# Fitting a minibinder to a site of charges and rings

The site posed a mixed chemical problem. Acidic and basic side chains, which are costly to strip of water, shared a surface with aromatic rings and prolines, which favor nonpolar company. It belonged to 2-amino-4-hydroxy-6-hydroxymethyldihydropteridine pyrophosphokinase from Gammaproteobacteria, and facing it was a helical minibinder of 94 residues.

Target sequence: MTRAYVSIGSNIEPARHVRHAVAALRERFDPLAISPVYETPAVGFDGDNFYNLVVGFDTELPPERLTEIFHAIEAEAGRRRGGKRFSARTLDIDLLTWGDTVRESPPPALPRGEILKYAFVLKPLADLAPAAVHPTAGRTYAELWHGFTGDGGLQRRDLALEG

Starting binder: MVKEKIDYLAELMLDMNEKQQAVAVYKLMRMAEKMEAEDIRDHLESKIGRFIAFNGVKPEEFTEEEIEELLPERFLEVAKEVEEEEKEEVEKRR

All structures and outcomes came from computation, not from experiment. Each candidate added mutations to the best binder so far, the reference, and was compared with it.

## 1. L14→V and M29→I

Together, L14→V and M29→I were expected to weaken binding severely. In the reference, L14 on helix 1 lay against target E114, K117 and Y118, while M29 on helix 2 met target F86. The candidate could not be placed reliably. Shorter side chains may have fallen short of these partners, but neither mutation could be blamed alone.

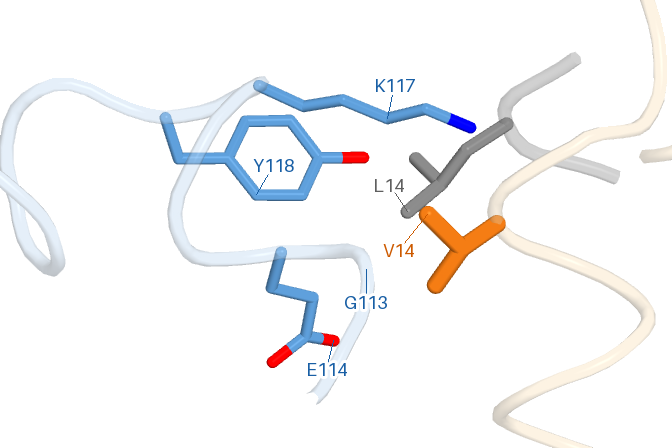
L14→V, with the old side chain gray, the new one orange, and target G113, E114, K117 and Y118 blue. These views use one predicted model apiece and draw its polar contacts as dashes; the text counts only contacts that most of the models share.

## 2. E4→R and E45→A

The thing to know about E4→R with E45→A was that it weakened the predicted interaction. On helix 1, arginine traded a hydrogen bond to target H71 for a salt bridge to target E68 and a hydrogen bond to the backbone of target P107. On helix 3, alanine still touched target F86. These contacts did not explain the loss.

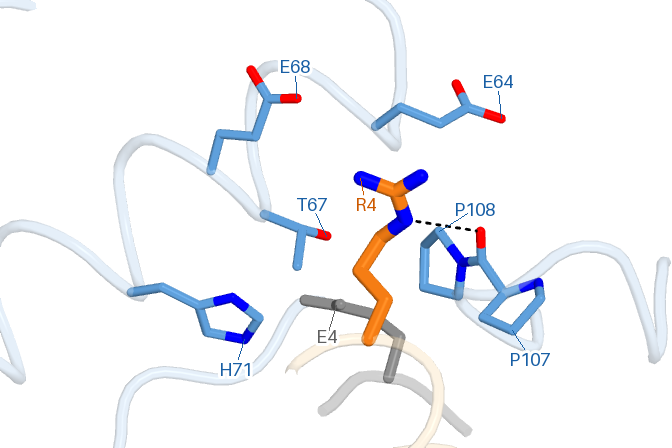
E4→R among target E64, T67, E68, H71 and P107.

## 3. D39→E

Introduced into this binder, D39→E was a setback for predicted binding. The helix 3 aspartate had only grazed target R79 and R89, and the longer glutamate found no lasting partner. So small a change in contact left the cause unclear.

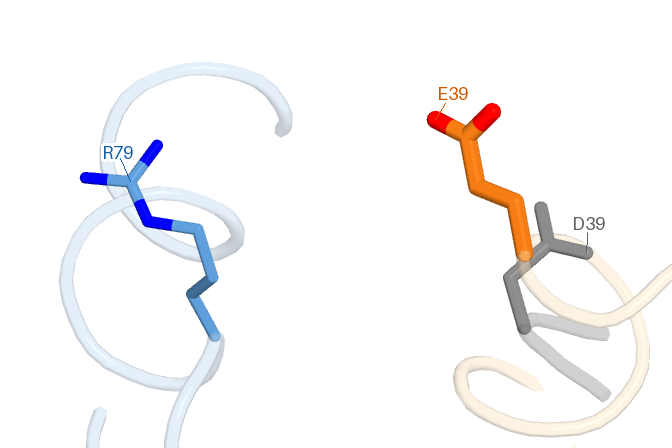
D39→E near target R79.

## 4. Y8→K

Y8→K was expected to weaken binding greatly. This helix 1 tyrosine had rested against target E104 and A109 and hydrogen-bonded to that glutamate. Lysine might seem a natural partner for an acid, yet no dependable bound structure emerged. The ring probably offered packing that a flexible, charged chain could not replace.

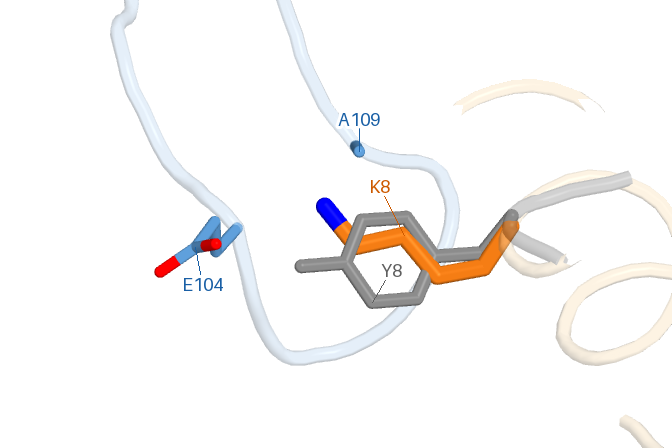
Y8→K laid onto the earlier design's pose, beside target E104 and A109.

## 5. E4→A and F54→M

The point about E4→A with F54→M was that it left the modelled interaction about the same, so the reference stayed. Alanine only brushed target T67, H71 and P107, the glutamate's former partners. On helix 3, methionine kept the phenylalanine's contacts with target F50 and F120 but lost target Y118. Both mutations may have been tolerated, or their effects may have cancelled.

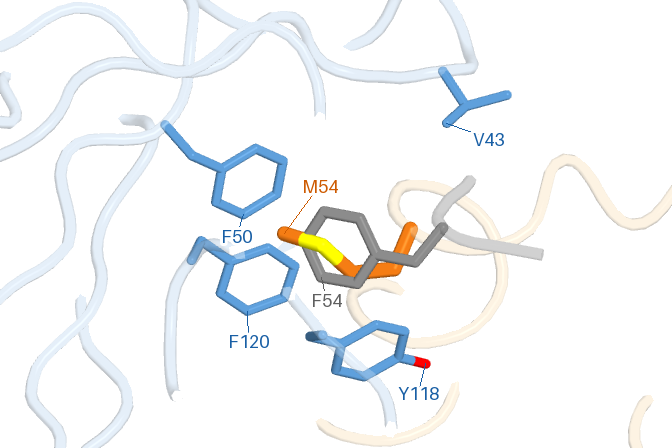
F54→M beside target V43, F50, Y118 and F120.

## 6. M1→E and L14→Y

Introduced together, M1→E and L14→Y were a major setback for predicted binding. The binder's first residue had leaned on target E68, where another acid could be repelled, and tyrosine may have fitted poorly in the leucine's place by target K117 and Y118. Without a trustworthy pose, both ideas remained conjecture.

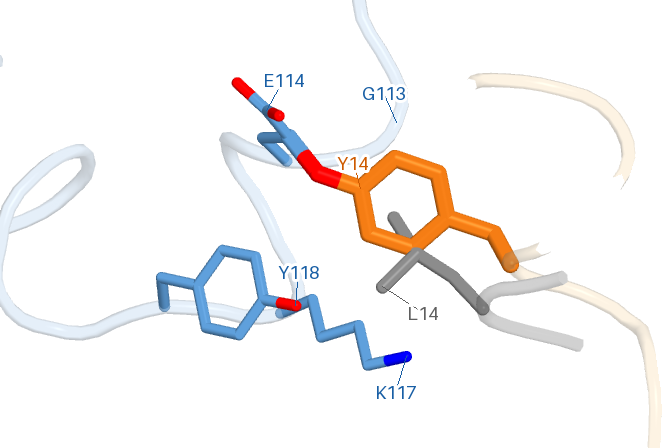
L14→Y beside target G113, E114, K117 and Y118.

## 7. R50→K and F51→Y

R50→K and F51→Y, both on helix 3, were expected to weaken binding. Lysine preserved the arginine's salt bridges to target D92 and D94 and added one to target E114, while neither ring at binder position 51 held a steady contact. An extra salt bridge was thus no guarantee, and the contacts left the decline unexplained.

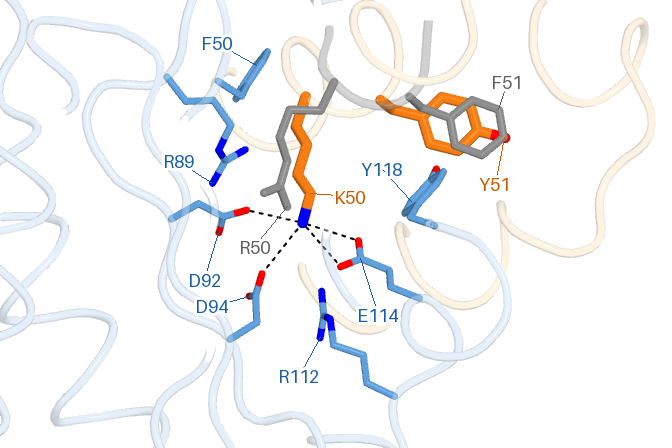
R50→K and F51→Y with target D92, D94, R112, E114 and Y118.

## 8. Y8→K and R74→A

What mattered about Y8→K with R74→A was that it weakened the computed interaction. Lysine scarcely reached target E104, and alanine on helix 5 removed the arginine's salt bridge to that same acid. The damage was milder than with Y8→K alone, perhaps because the lysine no longer had that positive arginine nearby.

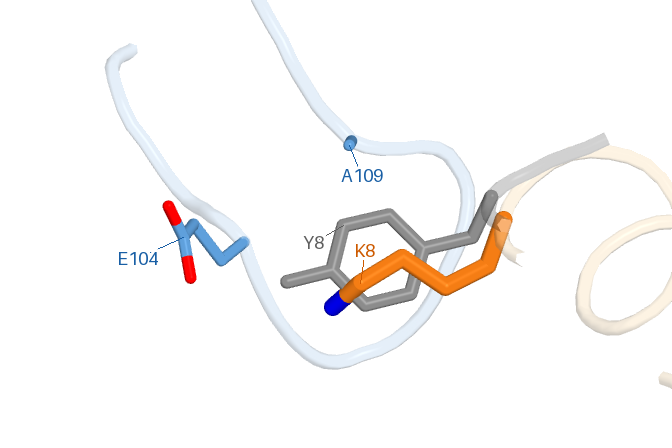
Y8→K near target E104 and A109.

## 9. F54→I

Introduced into this binder, F54→I was an improvement for predicted binding, and the candidate became the reference. Isoleucine met the same target rings as phenylalanine had, F50, Y118 and F120, suggesting that its compact, branched shape fitted them better. Binder D7 and H43 also gained contacts with target H71, although those had appeared in losing candidates too.

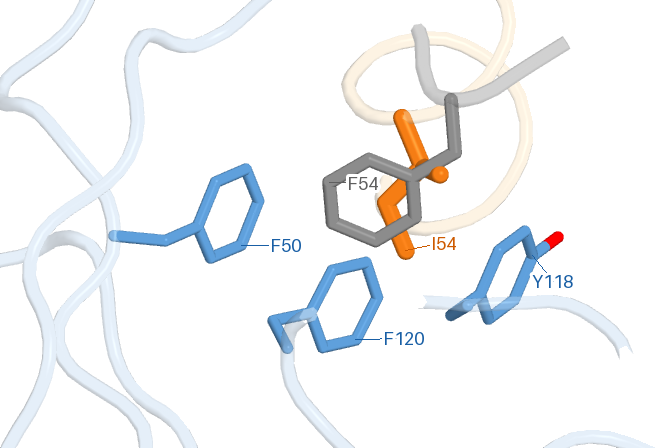
F54→I among target F50, Y118 and F120.

## 10. L14→F

L14→F was expected to weaken binding sharply. Phenylalanine still touched target G113 and K117, but packing against target E114 and Y118 disappeared, as did a hydrogen bond from the residue's backbone to target K117. This single mutation suggested that the patch needed leucine's shape as well as its oily character.

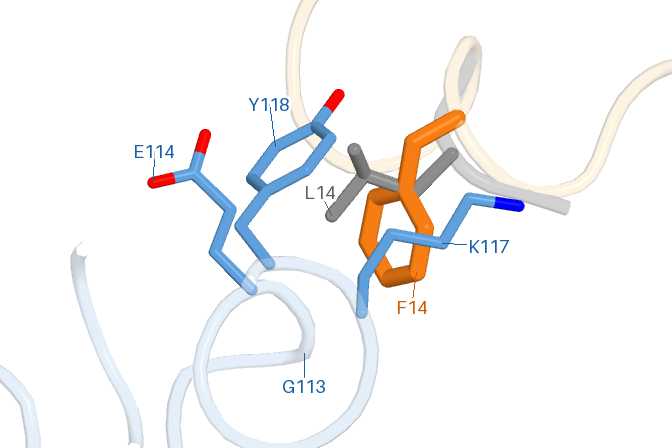
L14→F beside target G113, E114, K117 and Y118.

## 11. E45→Q and G56→Q

The thing to know about E45→Q with G56→Q was that it greatly weakened the predicted interaction. In the reference, binder E45 formed a salt bridge with target R85, and the loop glycine skimmed target V43 and G44. The candidate settled into no convincing pose, so lost charge and a crowded loop were only possible causes.

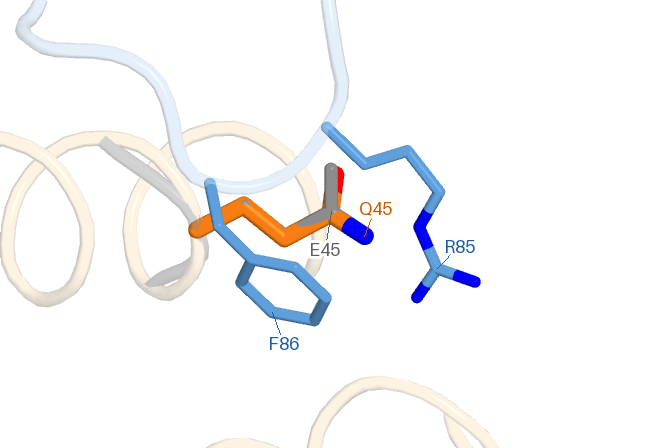
E45→Q laid onto the earlier design's pose, beside target R85 and F86.

## 12. M29→Y and N55→M

Made together, M29→Y and N55→M were a large setback for modelled binding. The first put a bulky ring where methionine had met target F86. The second removed a helix 3 amide that hydrogen-bonded to target Y118. No reliable complex was available to show which mattered more.

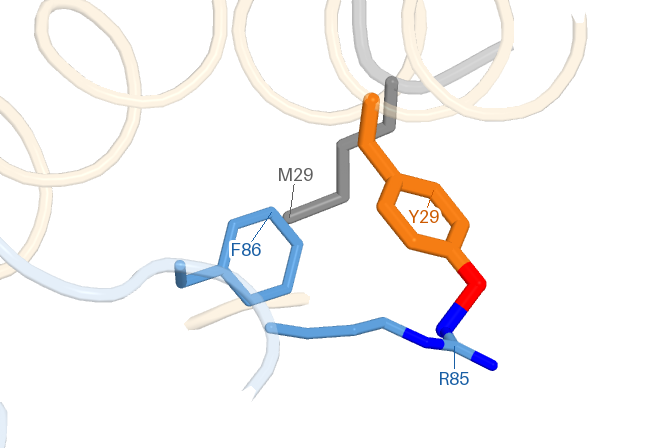
M29→Y near target R85 and F86.

## 13. G49→L and I54→Y

G49→L with I54→Y was expected to weaken binding. On helix 3, leucine packed against target F45 and F86 where glycine had made little contact, and tyrosine kept the isoleucine's aromatic partners while hydrogen-bonding to target N52. Elsewhere, however, binder H43 lost its hydrogen bond to target R89, and binder L14 and A32 lost packing. The added bulk may have shifted the binder.

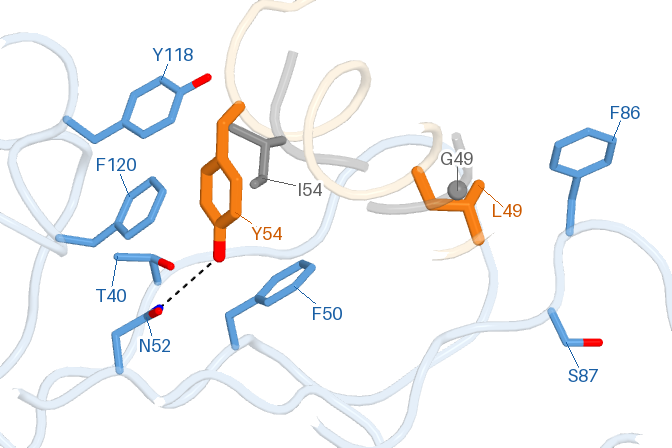
I54→Y and G49→L with target F50, N52, F86, Y118 and F120.

## 14. A53→R

The point about A53→R was that it weakened the computed interaction. Arginine kept contact with target F50 and reached target A88, but the backbone hydrogen bonds to target V43 and G44 vanished. A small side chain probably let helix 3 approach that target loop closely.

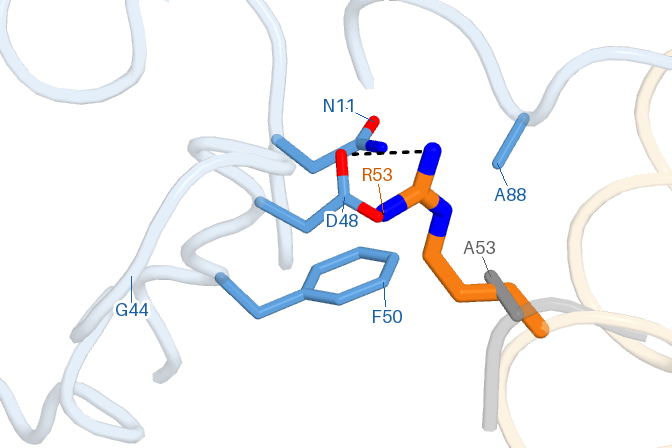
A53→R among target N11, G44, D48, F50 and A88.

## 15. N55→G

Introduced alone, N55→G was a severe setback for predicted binding. The hydrogen bond to target Y118 went with the side chain, and binder Y8 also lost its packing against target E104 and A109. The amide may have anchored the pose, though glycine could also have loosened helix 3.

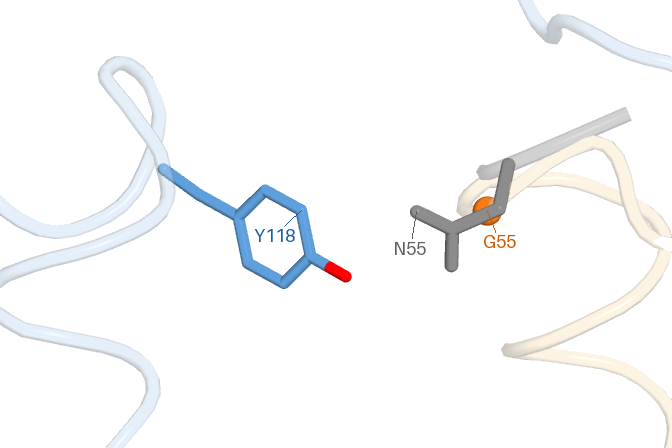
N55→G beside target Y118.

## 16. E4→Q and A37→E

E4→Q with A37→E was expected to improve binding, and both were carried forward. Glutamine gave up packing on target H71 and P107, but kept the hydrogen bond to target T67 and added one to the backbone of target E64. Removing a negative charge near target E64 and E68 plausibly helped. Binder loop position 37 had no steady partner before or after, but its contribution could not be excluded.

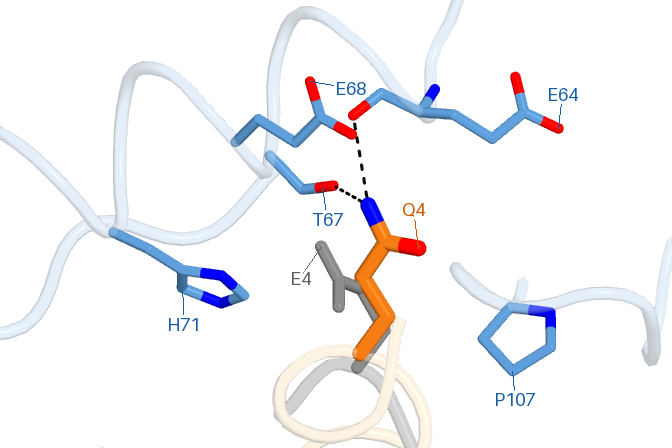
E4→Q among target E64, T67, E68, H71 and P107.

## 17. R41→T and I54→M

What mattered about R41→T with I54→M was that it weakened the predicted interaction. Threonine on helix 3 just brushed target R85, where arginine had held no contact. Methionine kept target F120 but exchanged target Y118 for F50. Leaving that tyrosine may have been costly, although methionine had been tolerated in candidate 5 and was not tested alone.

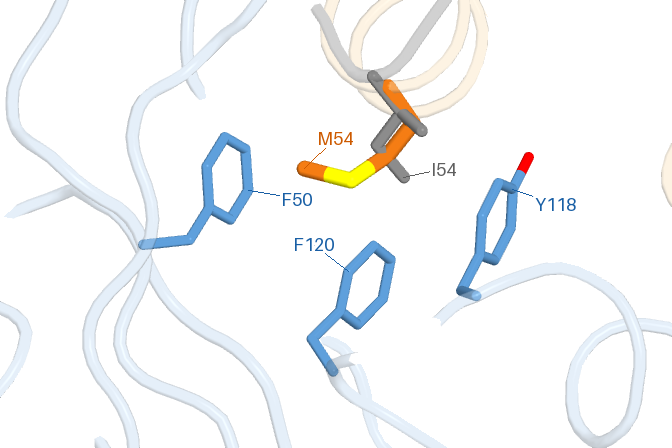
I54→M among target F50, Y118 and F120.

## 18. Q4→M and K27→A

Introduced together, Q4→M and K27→A were an improvement for predicted binding, and both were kept. Methionine replaced the glutamine's hydrogen bonds with packing against target E64, T67, E68 and P107, probably using the carbon surfaces that even polar residues offer. Position 27 on binder helix 2 made no steady contact either way, but the credit could not be divided.

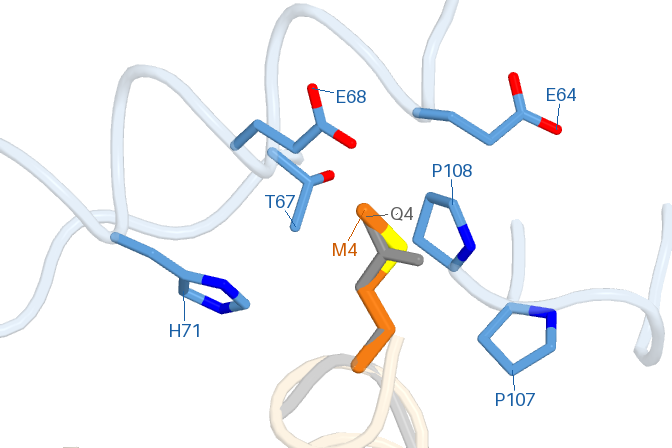
Q4→M among target E64, T67, E68, H71 and P107.

## What the target wanted

Candidate 18 was the best design overall, with predicted binding far better than that of the start. Its net mutations were E4→M, K27→A, A37→E and F54→I.

Final binder: MVKMKIDYLAELMLDMNEKQQAVAVYALMRMAEKMEEEDIRDHLESKIGRFIAINGVKPEEFTEEEIEELLPERFLEVAKEVEEEEKEEVEKRR

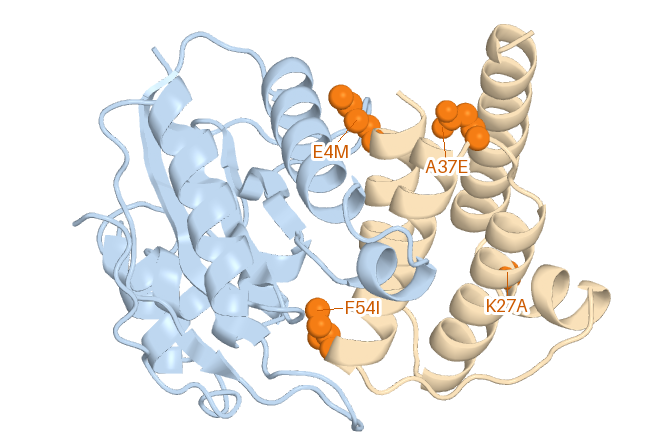
The whole final complex, with the target pale blue, the binder pale orange, and side chains that differ from the start as orange spheres.

The predictions favored an interface carried by binder helices 1 and 3. On helix 1, they favored an uncharged residue at position 4, with methionine in the best design, along with tyrosine at 8 against target A109 and leucine at 14 against target G113, E114 and Y118.

On helix 3, the positive K47 and R50 faced the target acids D92, D94 and E114. The predictions favored a small alanine at 53, a branched isoleucine at 54 against the target's rings, and asparagine at 55 for its hydrogen bond to target Y118. Only F54→I was shown to give a predicted gain by itself.

They disfavored reshaping binder L14, replacing the ring of Y8 with lysine, removing the amide of N55, or putting a long arginine at 53. Added salt bridges and bulk often came with weaker predicted binding, so on this target a close fit appeared to matter more than extra contacts.